Edits to a minibinder against a Lactococcus iron-sulfur cluster biosynthesis family protein

The target is an iron-sulfur cluster biosynthesis family protein from an unclassified Lactococcus, possibly a single domain of it.

Target sequence: MRRKNMSITFDEKVSKKIMEMKSDIPTEIVLDIDHTLYDGKELIRQDCCGVTRYRIVLTNKNAIPPVFDTKIESNIGDVFFQKWALMYLDPQIKIRQNGTLIEIAGNGELIAPNIELVDFRK

Starting binder sequence: QSAFLRAALEFIRRLLQAFRGDDEVRRFLEFAYDFFRRRARRGLPDREAVRIIRRLIRFFQREAEDQ

Predicted complex (target, then binder):
Amino acid sequence: MRRKNMSITFDEKVSKKIMEMKSDIPTEIVLDIDHTLYDGKELIRQDCCGVTRYRIVLTNKNAIPPVFDTKIESNIGDVFFQKWALMYLDPQIKIRQNGTLIEIAGNGELIAPNIELVDFRK
Amino acid sequence: QSAFLRAALEFIRRLLQAFRGDDEVRRFLEFAYDFFRRRARRGLPDREAVRIIRRLIRFFQREAEDQ
């Protein structure tokens, strides 16, 4: 199935946080569904409550494993993702701040209520 | 272990067999299977299960329309 018209809209607050973290260092944005990216501290997906663990990861292109085999367009640049997992998203999703939490919202559905924003370059 | 959870696992297992030649669908289904298998041990809240089931239903509706 084709995945045309996939897009992410980062709201103003999350966009600002990401742009400030990027600074002047070359950076790629990854939407990590299953903690596939590894920073040396976490080897195993967390199994707490059976909830999928989405996160936004800032990293170097060389550190992105080949399983991140697709890109999703966004208002602040392309986001690497895994093609098989597109079936768990909607064609248009919003990543937005709600109070102190960052959430992923889809079409009539809250896809993830509380995600991390993590910088693997540091 | 609830009868619903057993039925969901059996259903996904049959889907995995039916779609074994499609790597993307297989990985999508394996993720769902692993999610329900882990929940069977811990009795987790049903709202996350509903979200996963909703995505499985969408997949089926799309496949049925394409036939």

All structures and binding outcomes here are computed predictions, and none is measured.

Step 1. For this binder, changing arginine 27 to leucine and arginine 55 to lysine is predicted to hinder binding. In the starting design, Arg27 on helix 2 hydrogen-bonds to target Gln82 and lies against Trp84. Arg55 on helix 3 forms salt bridges with target Asp90 and Glu109. The variant has no reliable placement, and neither edit can be blamed individually.

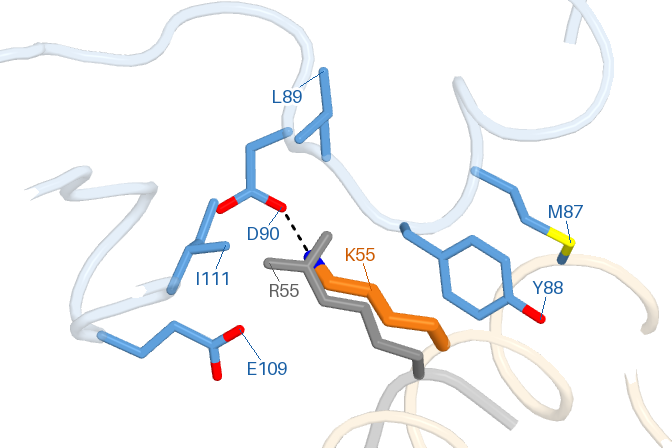
Arginine 55 to lysine near target Tyr88, Asp90 and Glu109, with the old side chain gray, the new one orange and target residues blue. Only one of the repeated predictions is pictured each time, with dashes for its possible hydrogen bonds; the discussion ignores those that don't recur across predictions.

Step 2. Changing phenylalanine 59 to valine is predicted to be detrimental to binding, relative to the incumbent (the best design so far). Phe59 on helix 3 only grazes target Met87, which hardly explains why the complex becomes uncertain. Valine's short, branched side chain may suit the helix poorly.

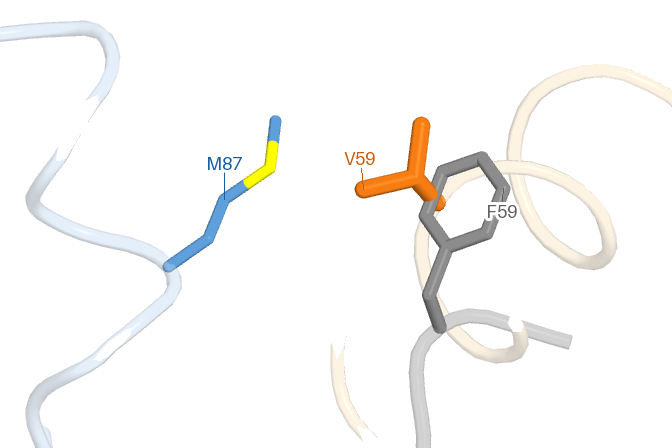
Phenylalanine 59 to valine beside target Met87.

Step 3. Where phenylalanine 35 becomes lysine and arginine 38 becomes histidine, predicted affinity climbs sharply. On helix 2, Phe35 merely brushes target Val51, whereas Lys35 pairs with Asp34, hydrogen-bonds to the Gly50 backbone and rests on Thr52. His38 gives up a salt bridge with target Asp47 but removes a positive charge near target Arg45. Binder Glu48 also gains hydrogen bonds to Thr52. Either edit may contribute, and both enter the incumbent.

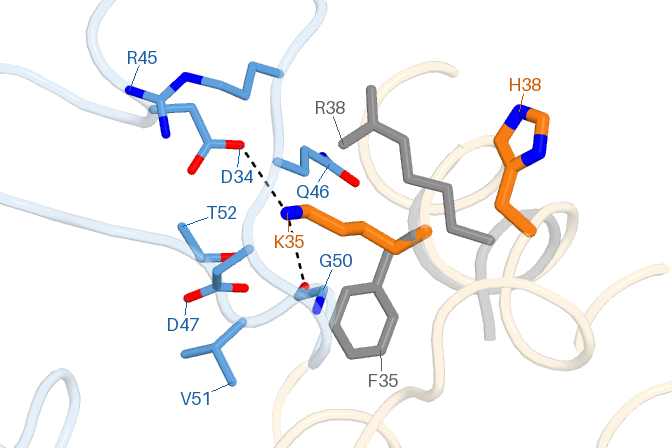
Phenylalanine 35 to lysine and arginine 38 to histidine near target Asp34, Arg45, Asp47, Gly50 and Thr52.

Step 4. After glutamate 24 is changed to leucine and alanine 32 to arginine, the binder is predicted to bind much more loosely. On helix 2, Glu24 forms a salt bridge with target Lys83, and the Ala32 backbone hydrogen-bonds to Tyr88. Leucine cannot pair with lysine, and arginine may crowd Tyr88, but no dependable complex emerges to test either explanation.

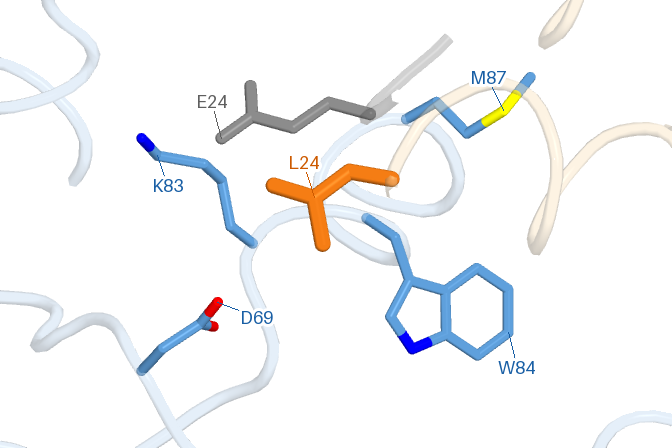
Glutamate 24 to leucine near target Lys83 and Trp84.

Step 5. Changing glutamate 10 to alanine and phenylalanine 59 to leucine is expected to render the binder more potent at binding the target. Position 10 on helix 1 has no lasting target contact either way, and Leu59 touches target Met87 more lightly than Phe59 now does. The binder shifts, bringing its Phe28 against Trp84 and its Glu48 into a hydrogen bond with Tyr88, while losing backbone hydrogen bonds to Tyr88. Any benefit appears indirect, and both edits carry forward.

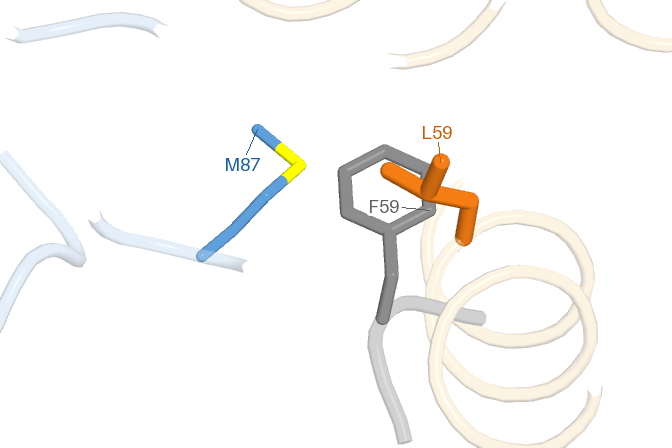
Phenylalanine 59 to leucine beside target Met87.

Step 6. For this binder, changing histidine 38 to lysine and arginine 51 to tyrosine is expected to hinder binding severely. Lys38 loses the histidine's contact with target Cys49. On helix 3, Tyr51 keeps the arginine's packing against target Tyr88, Glu109 and Ile111 but lacks its salt bridges with Asp90 and Glu109. The missing charge is a plausible cause, though the edits are not separated here.

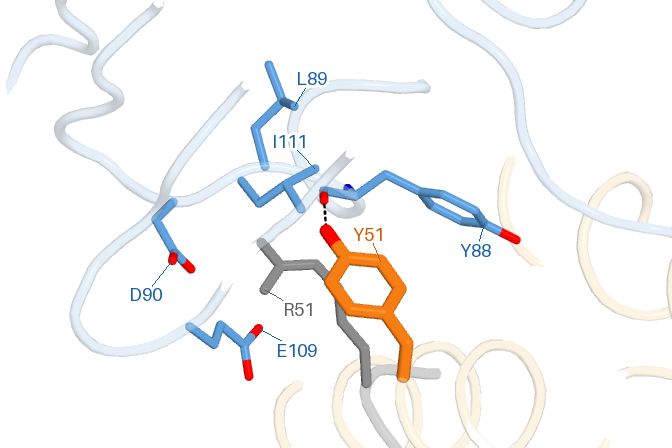
Arginine 51 to tyrosine among target Tyr88, Asp90, Glu109 and Ile111.

Step 7. Changing arginine 51 to histidine and arginine 55 to leucine is predicted to be very detrimental to binding, relative to the incumbent. Both arginines pair with target Asp90 and hydrogen-bond to the nearby target backbone. The shorter, largely uncharged replacements probably leave this acidic patch unpartnered, and the binder finds no convincing position.

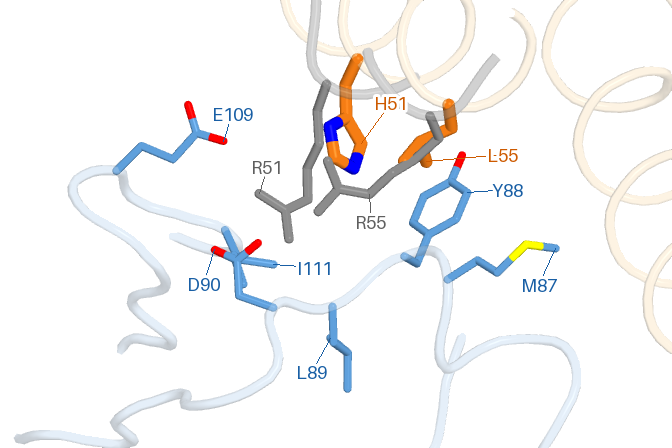
Arginine 51 to histidine and arginine 55 to leucine near target Asp90 and Glu109.

Step 8. Where alanine 32 becomes asparagine, modelled affinity falls steeply. Ala32 now has no stable target contact, while Asn32 touches and hydrogen-bonds to target Tyr88. However, the binder shifts, and its Lys35, Pro45 and Glu48 lose contacts with Gly50, Val51 and Tyr88, respectively. A larger side chain here seems to displace more useful interactions.

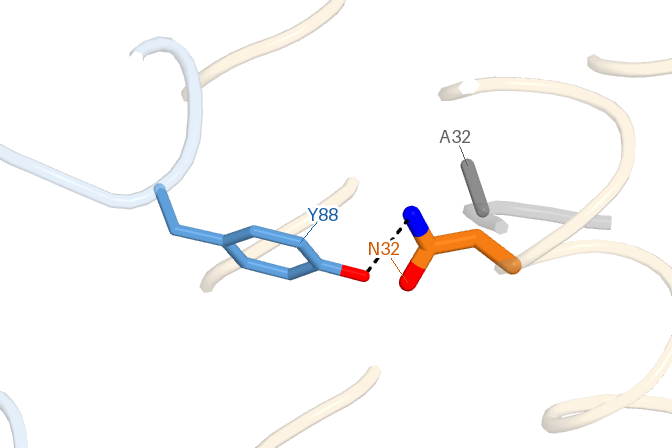
Alanine 32 to asparagine beside target Tyr88.

Step 9. After arginine 62 is changed to glutamate, the binder is expected to bind about as before. Arg62 on helix 3 makes no consistent contact, whereas Glu62 forms a salt bridge with target Arg2. Such a peripheral pair may gain little over contact with water. The incumbent keeps Arg62.

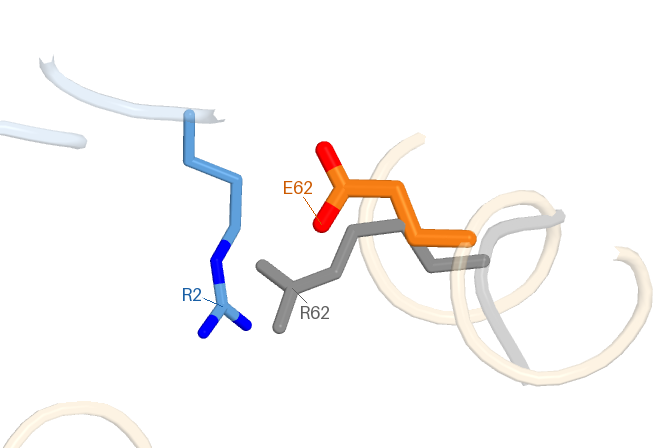
Arginine 62 to glutamate beside target Arg2.

Step 10. Changing arginine 42 to lysine and arginine 51 to tyrosine is predicted to render the binder far less potent at binding than the incumbent. Lys42 on helix 2 lies against target Cys49, as the arginine does. Tyr51 again forfeits the salt bridges with target Asp90 and Glu109, making it the likelier cause.

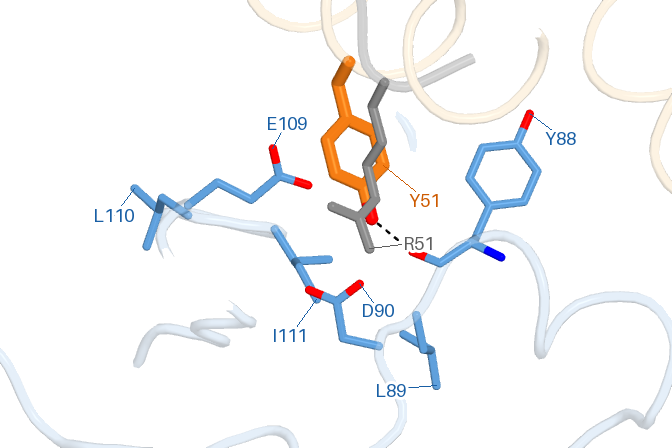
Arginine 51 to tyrosine near target Tyr88, Asp90 and Glu109.

Step 11. For this binder, changing arginine 51 to lysine is predicted to hinder binding greatly. Lys51 touches target Glu109 and hydrogen-bonds to the Ile111 backbone, but loses the salt bridges and the hold on Tyr88. Positive charge alone therefore seems insufficient. Arginine's longer reach and flat guanidinium group probably let it engage these partners together.

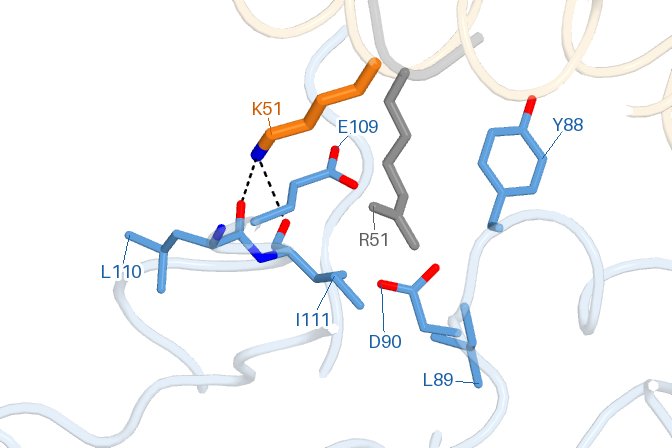
Arginine 51 to lysine near target Tyr88, Asp90, Glu109 and Ile111.

Step 12. Changing phenylalanine 28 to leucine and arginine 51 to histidine is expected to be highly detrimental to binding, relative to the incumbent. Phe28 on helix 2 nestles against target Trp84, Met87 and Tyr88, so the edits disturb both a hydrophobic contact and the salt bridges of Arg51. The variant cannot be placed with confidence, and each edit's share is unknown.

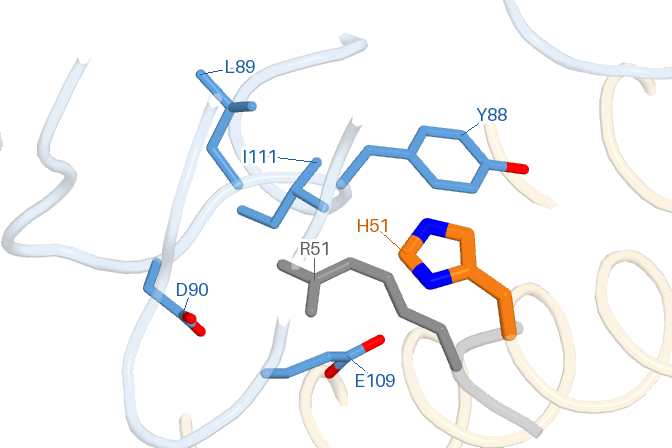
Arginine 51 to histidine near target Tyr88, Asp90 and Glu109.

Step 13. Where glutamate 24 becomes aspartate, computed affinity climbs. Asp24 retains the salt bridge with target Lys83 and adds packing against Trp84, although it sits near the like charge of target Asp69. The shorter acid may allow a closer fit, and it joins the incumbent.

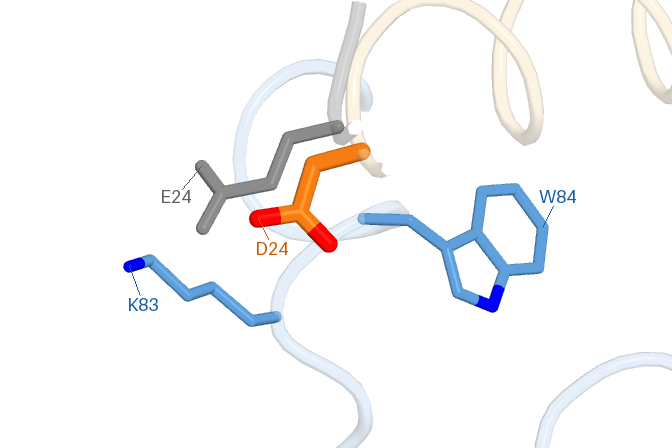
Glutamate 24 to aspartate beside target Lys83 and Trp84.

Step 14. After aspartate 34 is changed to glycine and glutamate 48 to aspartate, the binder is predicted to bind more loosely. Glu48 on helix 3 rests on target Val51 and Thr52 and hydrogen-bonds to Thr52 and Tyr88, whereas Asp48 scarcely reaches them. Binder position 34 holds no lasting contact either way, but glycine may also destabilize helix 2.

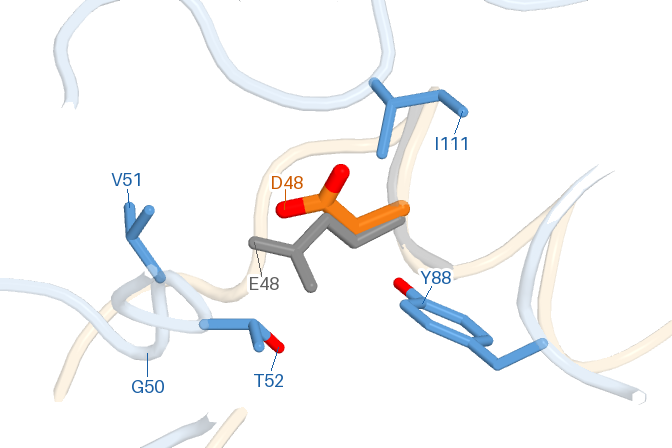
Glutamate 48 to aspartate near target Val51, Thr52 and Tyr88.

Step 15. Changing histidine 38 to lysine is expected to render the binder less potent at binding than the incumbent. Neither side chain maintains a target contact here, so the cause is unclear. Elsewhere, binder Arg51 loses its salt bridge with target Asp90, while Arg55 gains one with Glu109. His38 stays.

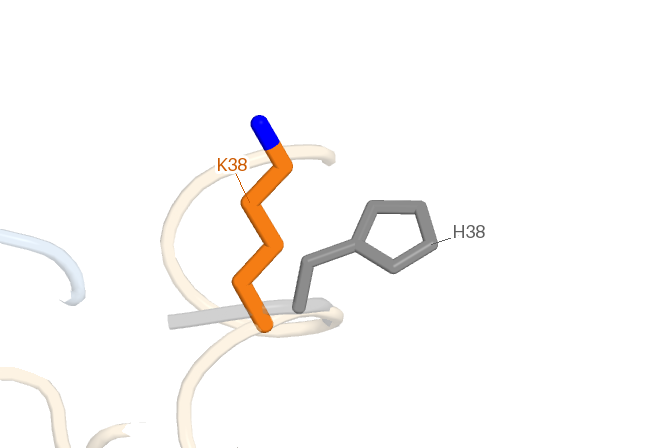
Histidine 38 to lysine, with no target residue close enough to be drawn.

Step 16. For this binder, changing phenylalanine 28 to methionine is expected to hinder binding substantially. Met28 still meets target Trp84, Met87 and Tyr88 and adds a backbone hydrogen bond to Tyr88, but binder Glu48 and Arg51 lose hydrogen bonds to that tyrosine. A rigid aromatic ring may seat the binder better than a flexible chain.

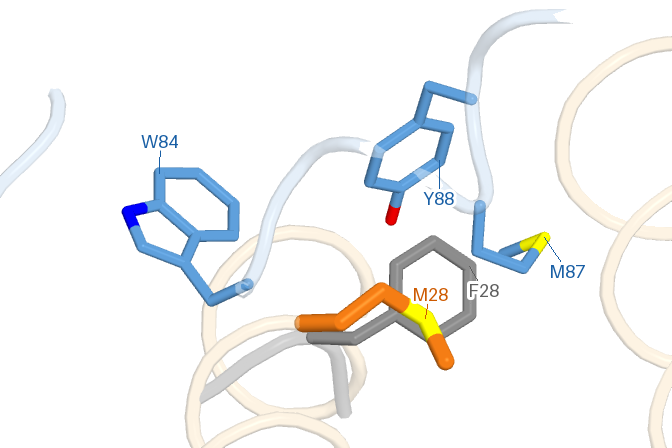
Phenylalanine 28 to methionine against target Trp84, Met87 and Tyr88.

The best design comes from step 13 and carries Ala10, Asp24, Lys35, His38 and Leu59. It is predicted to bind far better than the starting design, with a confidently modelled interface.

Final binder sequence: QSAFLRAALAFIRRLLQAFRGDDDVRRFLEFAYDKFRHRARRGLPDREAVRIIRRLIRLFQREAEDQ

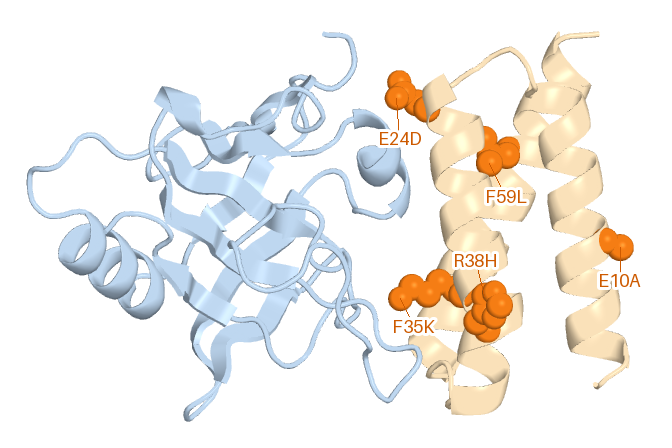
The final complex, with the target pale blue, the binder pale orange and side chains that differ from the start as orange spheres.

The predictions favor an aromatic core flanked by well-matched polar side chains. Binder Phe28, alongside the untested Phe31, covers target Trp84 and Tyr88. Arg51, supported by Arg55, serves the acidic patch of target Asp90 and Glu109. Lys35 and the long acid Glu48 engage the target loop around Thr52, while the short acid Asp24 pairs with target Lys83. Position 32 appears best kept small, and histidine is preferred to lysine at 38.

The predictions argue against replacing Arg51, even with lysine, and against methionine at 28, valine at 59 and probably a shorter acid at 48. A new hydrogen bond or salt bridge does not by itself improve predicted binding, especially if it disturbs the contacts around target Tyr88.